# A nanobody on the acidic helices of a DUF4240 protein

The surface this nanobody covers is mostly helical and rich in negative charge. It belongs to a DUF4240 domain-containing protein from Actinomycetes and has two parts: a stretch crowded with glutamates, and a neighboring patch that includes histidine, leucine and asparagine.

Target sequence: MLPTPEHEDRFWSLLEEAWAPQSKKTNKARRKLAERRPGKDVDVEDLEEAWEDVQEHLEAACAELTTEELTDLDRVVERKLYNLDRADLQEVTDGSDDGFLYARGFIVAMGRTYYEAAKAEPRLAVPDAEAEEMCYLFAHLNQNRFGTFPETNSGISRESCSNPTGWPTLTN

Starting nanobody: QLQLVESGGGLVQAGGSLRLSCTASGSTYKQGWFRQGPGKEREFVAYIYLSSGNTYYADSVKGRFTISRDNAKNTLYLQMNSLKSEDTAVYYCAAVPSPVWYIQVWGKGTRVTVSS

Folding the sequences together gives this model.
């Protein structure tokens, strides 16, 4: 089962609402990630610290959602991570299979504008930036509230090297 | 290894007040309260985040319930005012030890009965 455009719009809206309380300086820095010269270094420590508070706001906004709603949000994140599962993005980022997953989590966590920019231009990805928490946030909320890890039934995986389009010569 | 022990449940008349306590055996990322009424699914009541001190409430309890902590005693509280019959439930303390290792731990629960 694939996420709908309405599920995607809901996800991005929830994420932007969770970022909104952050300082103007922090949100300006977040938006400027997409405007960087490809390959130019950037310090994201302030963004990684702000993500801790953003995660709290996002969790709170979702505290009363149903299993169905949380599973639909998890389908969105799964798809967004899957669409970044590519050799060219891994080449920019530093890590094992888990490190690459968490690096893709950071790209999603910074919002739609940066997500789309990095997807289109891999050299906008930030080496060593990670947001492990984003990768499973809605699945963990569902498990903690209802006792089960959700079944997305999507036919795809958020695991590194699982998207055949992104790894055309993975084996041989 | 994280252990949670609730206390303070009991019988109270509608309109009354009750305070629940939960002692934790270790540090946590966030702590909260859930409840399960007769024939109902377990539902969220309130969270508090340890580092920030931020609090969040279910709509059904806003303005009536207050979550707080005594950090010296490592104890979580739920002050419940203006109690209603629909607040009758087993109340569970819950904690998430880490924002990364996100598995929630549950207490055994304490029973609250609100009589008319």
């Amino acid at each position: 089962m694939l996420p709908t455009p309405e599920h995607e719009d809901r996800f991005w809206s929830l994420l932007e609402e969770a970022w909104a309380p952050q300082s103007k300086k922090t949100n300006k820095a977040r938006r400027k990630l997409a405007e960087r010269r490809p390959g130019k270094d950037v310090d994201v420590e302030d963004l990684e610290e702000a993500w801790e508070d953003v995660q709290e706001h996002l969790e709170a906004a979702c505290a009363e959602l149903t299993t169905e709603e949380l599973t639909d949000l998890d389908r969105v994140v799964e798809r967004k991570l899957y669409n970044l599962d590519r050799a060219d993005l891994q080449e920019v980022t530093d890590g094992s299979d888990d490190g690459f997953l968490y690096a893709r989590g950071f790209i999603v966590a910074m919002g739609r504008t940066y997500y789309e920019a990095a997807k289109a231009e891999p050299r906008l990805a930030v080496p060593d930036a990670e947001a492990e928490e984003m990768c499973y946030l809605f699945a963990h909320l569902n498990q903690n509230r209802f006792g089960t890890f959700p079944e997305t039934n999507s036919g795809i995986s958020r695991e590194s090297c699982s998207n055949p389009t992104g790894w055309p010569t993975l084996t041989n | 290894q994280l252990q949670l022990v609730e206390s303070g449940g009991g019988l109270v008349q509608a309109g009354g007040s009750l305070r629940l306590s939960c002692t934790a055996s270790g540090s946590t990322y966030k702590q909260g309260w859930f409840r399960q009424g007769p024939g109902k699914e377990r539902e969220f009541v309130a969270y508090i985040y340890l580092s920030s001190g931020n609090t969040y409430y279910a709509d059904s309890v806003k303005g009536r319930f207050t979550i707080s902590r005594d950090n010296a005693k490592n104890t979580l509280y739920l002050q419940m005012n203006s109690l209603k019959s629909e607040d009758t439930a087993v109340y569970y303390c819950a904690a998430v030890p880490s924002p990364v290792w996100y598995i929630q731990v549950w207490g055994k629960g304490t029973r609250v009965t609100v009589s008319s």

Residues are numbered sequentially along each chain, not by an antibody scheme. All structures and binding changes here come from computer prediction rather than experiment. Each round mutates the running best, which at first is the starting nanobody.

## Around the target's E59 and N144

Round 1. The binder's K30 forms a salt bridge with target E59, while its V100 grazes target E132 and E133. What do K30G and V100I do together?

Prediction: Binding weakens sharply, and no reliable bound arrangement emerges. Losing the salt bridge is a plausible cause, though neither mutation is tested alone. Both are dropped.

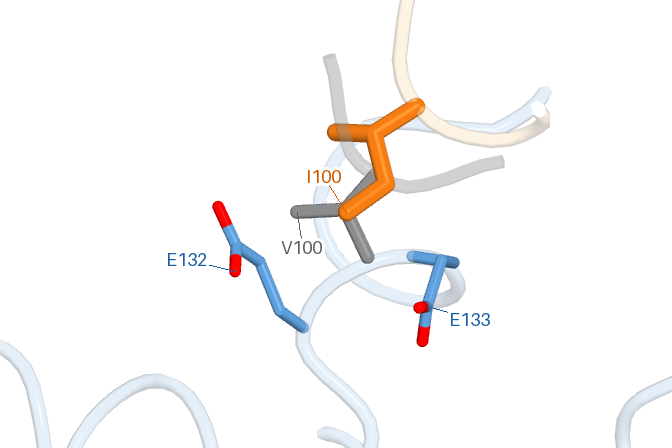
V100I near target E132 and E133, with the old side chain gray, the new one orange and target residues blue. Throughout, dashed lines are the polar contacts of just the one model drawn; the description keeps to bonds found in a majority of the models.

Round 2. The binder's Y49 rests against target E56 and hydrogen-bonds to E59. What if Y49N is paired with V100R, at that lightly touching valine?

Prediction: The pair greatly weakens binding, leaving the nanobody's placement uncertain. Asparagine probably cannot cover the surface the ring does, but the arginine may share the blame.

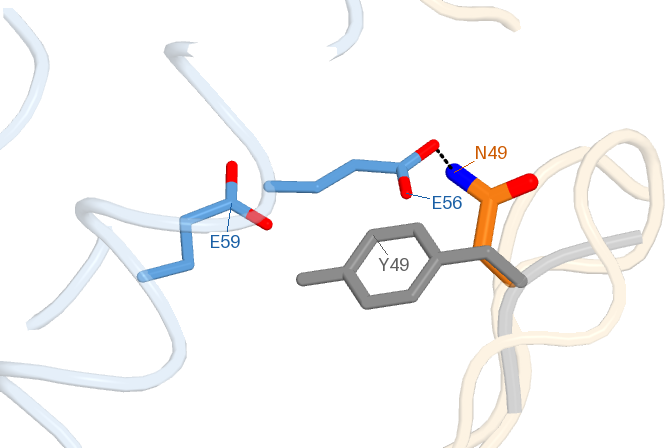
Y49N beside target E56 and E59.

Round 3. The binder's Q104 lies against target N144, with hydrogen bonds involving each residue's backbone. How does Q104H fare?

Prediction: Binding is far weaker, with no dependable complex. Histidine's rigid ring may be unable to reproduce the fit of a flexible amide.

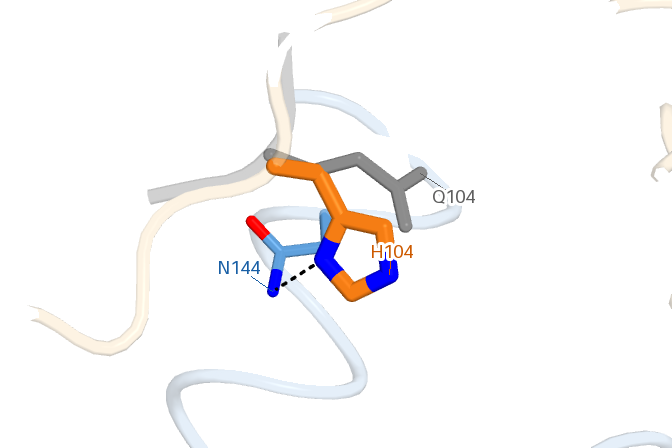
Q104H next to target N144.

## Along the acidic helix

Round 4. The binder's Y49 meets target E56 and E59, and its Y56 covers target A60. What comes of Y49N with Y56W?

Prediction: They weaken binding severely, and the docking becomes unclear. A lost ring at one position, extra bulk at the other, or both could be responsible.

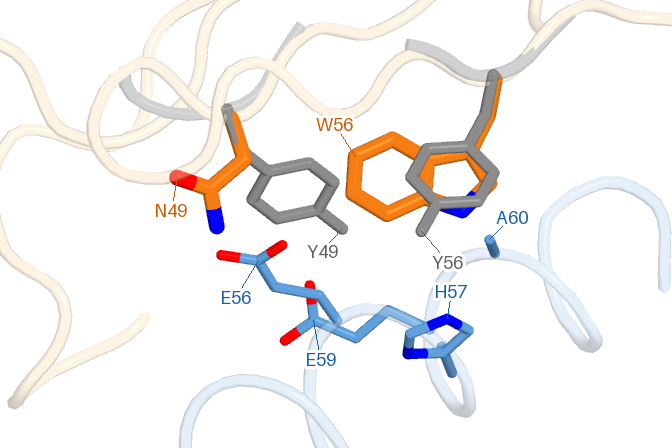
Y56W and Y49N laid onto the earlier design's pose, near target E56, H57, E59 and A60.

Round 5. What about Y56R alone, replacing the binder's ring over target A60?

Prediction: Binding weakens greatly, with no trustworthy pose. Although glutamates lie nearby, alanine's methyl group may be better served by a ring than by a charge.

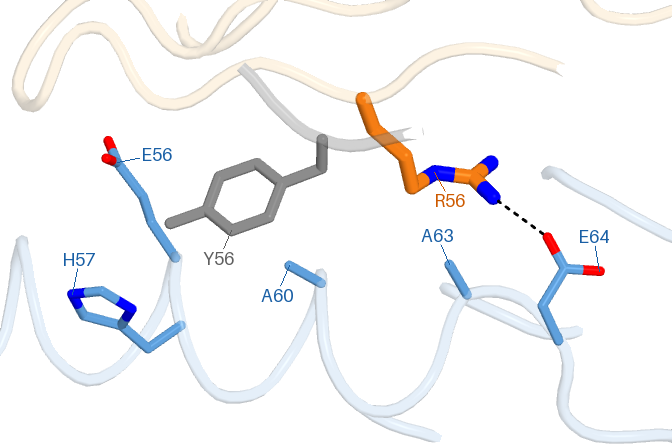
Y56R among target E56, H57, A60, A63 and E64.

Round 6. The binder's Y49 and Y102 both hydrogen-bond to target E59. The first also touches target E56, while the second lies against target E59, H140, L141 and N144, with a backbone hydrogen bond to N144. What follows from Y49T and Y102W?

Prediction: Binding is much weaker, and the complex is poorly defined. Both hydroxyl bonds to the glutamate are at risk, but the mutations' effects cannot be separated.

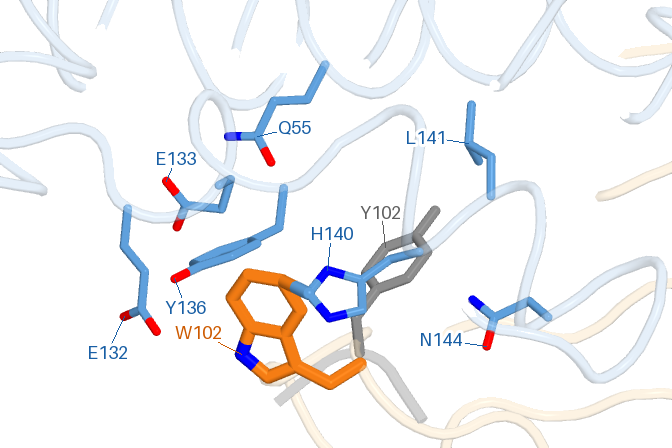
Y102W with target residues including Y136, H140, L141 and N144.

Round 7. The binder's S52 hydrogen-bonds to target E56. What does S52H do?

Prediction: It weakens binding sharply, leaving no clear docking. This spot probably suits a small hydroxyl that can sit close to the carboxylate.

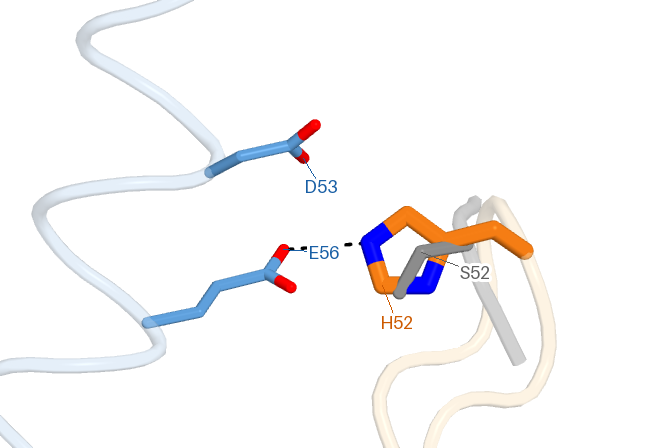
S52H near target D53 and E56.

## The lightly touching positions

Round 8. The binder's Y29 only brushes target Q55, E56 and E59. What happens with Y29F?

Prediction: Binding weakens greatly, and no convincing pose remains. The hydroxyl seems to matter, although such faint contacts do not explain the size of the loss.

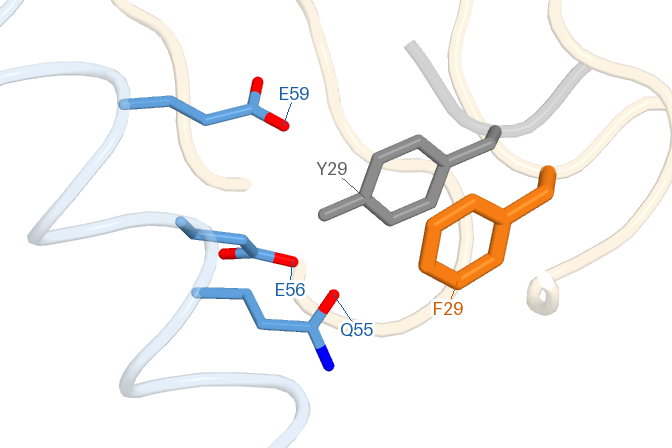
Y29F beside target Q55, E56 and E59.

Round 9. The binder's V96 just reaches target N144, and its V100 skims target E132 and E133. How do V96T and V100T fare?

Prediction: Binding is far weaker and the placement unreliable, for reasons these slight contacts do not reveal. The starting nanobody is still the running best.

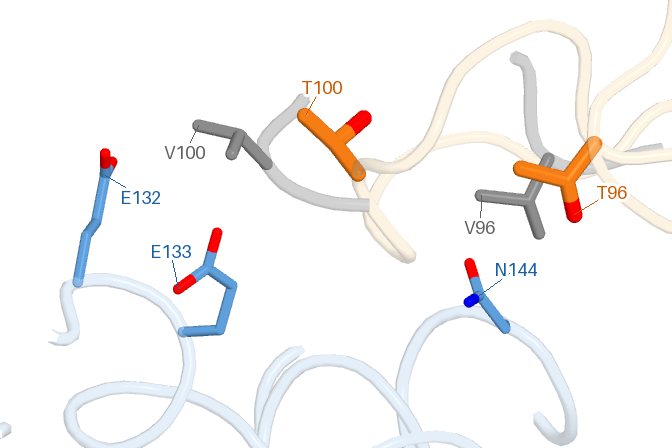
V100T and V96T near target E132, E133 and N144.

## From the target's E52 across to H140

Round 10. The binder's S51 has no consistent partner, while its Y102 spans target E59, H140, L141 and N144. What do S51R and Y102W bring?

Prediction: The pair strengthens binding and enters the running best. R51 lies along target E52 and forms salt bridges with E52, D53 and E56. W102 settles against target Y136, H140, Q143 and F149. Elsewhere, binder Y29 now leans on target E59, and binder Y56 hydrogen-bonds to target H57.

Charge pairing and a broader aromatic surface may both help, though neither is isolated. Evidently Y102W, also part of round 6, can be accommodated in this company.

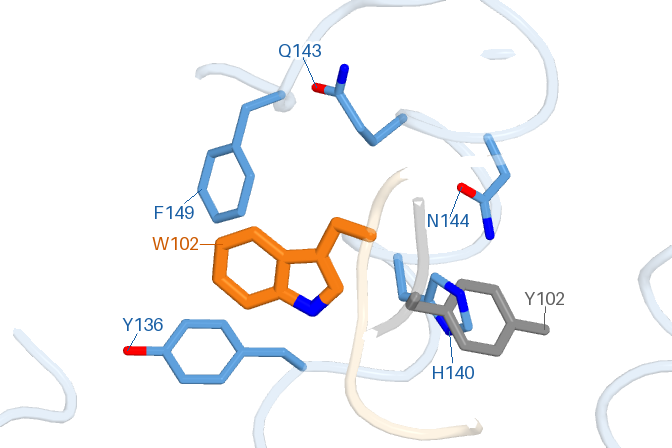
Y102W, with the old binder laid onto the new pose, near target Y136, H140, Q143, N144 and F149.

Round 11. The binder's Y49 still rests on target E56 and hydrogen-bonds to E59. What is the effect of Y49F?

Prediction: Binding strengthens greatly, and the mutation is kept. The nanobody shifts, with F49 lying against both glutamates. Binder Y47 gains packing on target A60, and binder F44 a backbone hydrogen bond to target E64. The binder's E43 replaces its D59 as the like charge near that glutamate, and its Y29 and Y56 lose hydrogen bonds to target Q55 and H57, respectively.

The ring seems to be the useful part here. Without the hydroxyl, it may fit better against the glutamates' nonpolar stems.

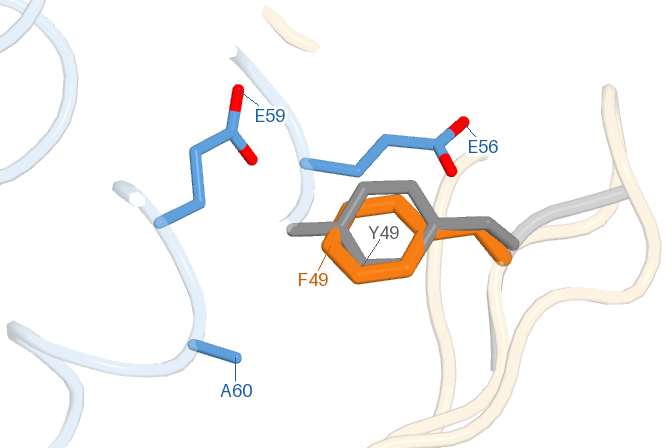
Y49F against target E56, E59 and A60.

Round 12. The binder's K30 holds its salt bridge to target E59. What changes with K30R?

Prediction: Binding is stronger, so R30 is carried forward. It retains the salt bridge and adds a hydrogen bond to target N144, suggesting that arginine's longer, branched side chain ties the two patches together.

Binder F34 and V100 now press on target R145 and E132, respectively, and binder Y56 trades packing on target E56 for its bond to H57. Hydrogen bonds from binder F44 to target E64 and binder N54 to target D53 disappear.

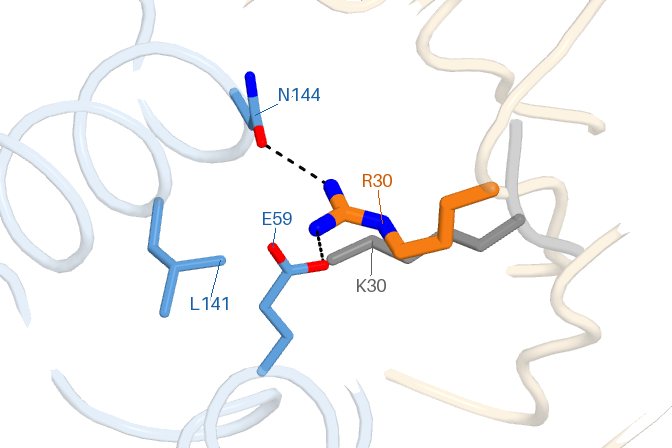
K30R with target E59, L141 and N144.

## The fringe of the interface

Round 13. The binder's Q31 has no lasting contact, and its P99 grazes target Q55 and E133. What do Q31M and P99Y do?

Prediction: They strengthen binding and join the running best, though neither new residue steadily touches the target. Binder W101 gains a backbone hydrogen bond to target N144, while binder V100 loses its packing on target E132 and E133, and binder Y56 its bond to target H57. An indirect effect on loop shape is possible, but the contacts give no clear explanation.

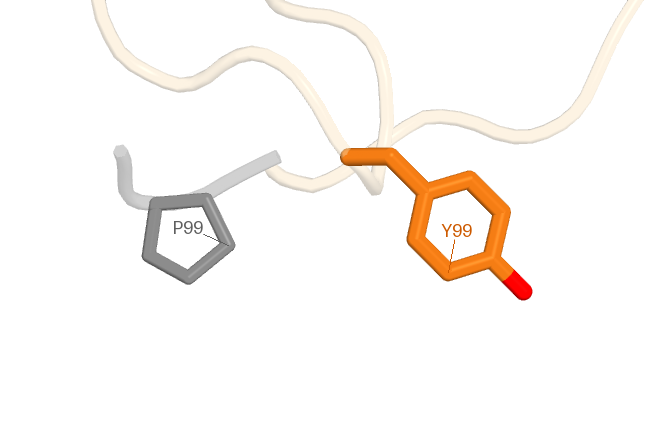
P99Y, with the old binder laid onto the new pose and no target residue close enough to draw.

## Around the target's E56 and A60

Round 14. The binder's Y47 covers target A60 and A63, and its S52 hydrogen-bonds to target E56. How do Y47V and S52I fare?

Prediction: Binding weakens severely, with no reliable complex, and both are discarded. Valine offers less packing surface and isoleucine has no hydroxyl, so either could contribute.

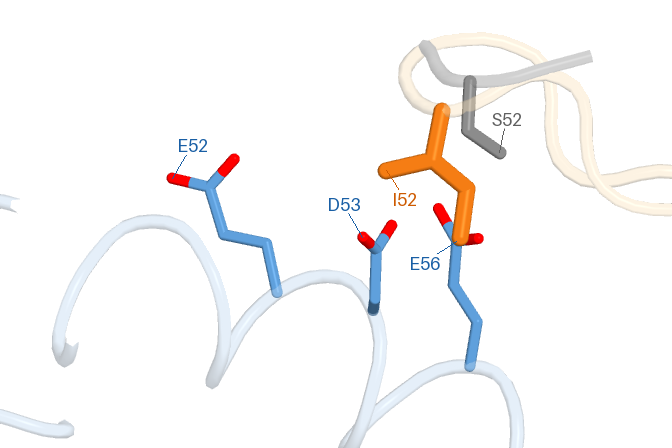
S52I laid onto the earlier design's pose, near target E52, D53 and E56.

Round 15. The binder's F49 lies across target E56 and E59. What does F49K do?

Prediction: It greatly weakens binding and leaves the docking uncertain, so F49 stays. A complementary charge apparently cannot replace the ring, consistent with the losses in variants carrying asparagine or threonine here.

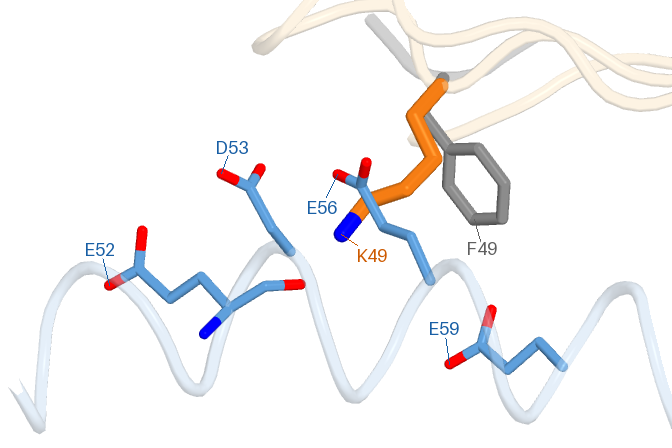
F49K laid onto the earlier design's pose, near target E52, D53, E56 and E59.

## The whole interface

The best design comes from round 13. It carries K30R, Q31M, Y49F, S51R, P99Y and Y102W, and is predicted to bind far more strongly than the start, with a confidently modelled interface.

Final nanobody: QLQLVESGGGLVQAGGSLRLSCTASGSTYRMGWFRQGPGKEREFVAYIFLRSGNTYYADSVKGRFTISRDNAKNTLYLQMNSLKSEDTAVYYCAAVPSYVWWIQVWGKGTRVTVSS

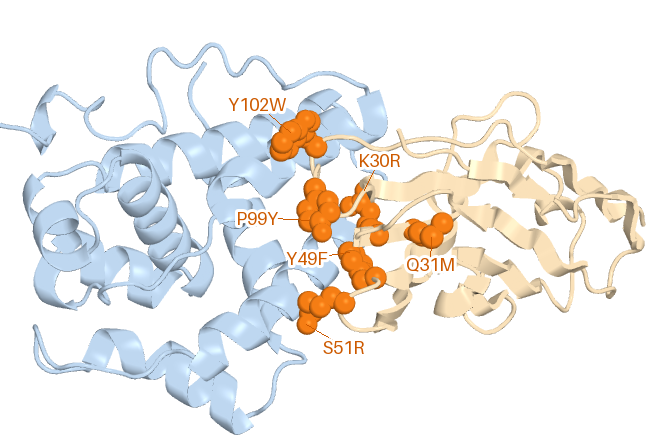
The final complex, with the target pale blue, the binder pale orange and side chains that differ from the start as orange spheres.

Along the acidic helix, the predictions favor a mix of charges and rings. Arginine suits binder position 30, between target E59 and N144, and appears to suit position 51, facing target E52, D53 and E56. Binder position 49 does best with phenylalanine, while tyrosines at 47 and 56 cover the area around target A60. The binder's S52 and N54 supply hydrogen bonds to target E56, and its Y29 to target Q55 and E59.

On the neighboring patch, the favored design sets binder W101 against target E133, binder W102 against target H140, and binder Q104 against target N144, which also forms backbone hydrogen bonds with both tryptophans.

The predictions argue against bulk at binder position 52, histidine at 104, and removing the hydroxyl at 29. Acidic as this target is, they also disfavor trading the binder's rings at 49 and 56 for positive charges.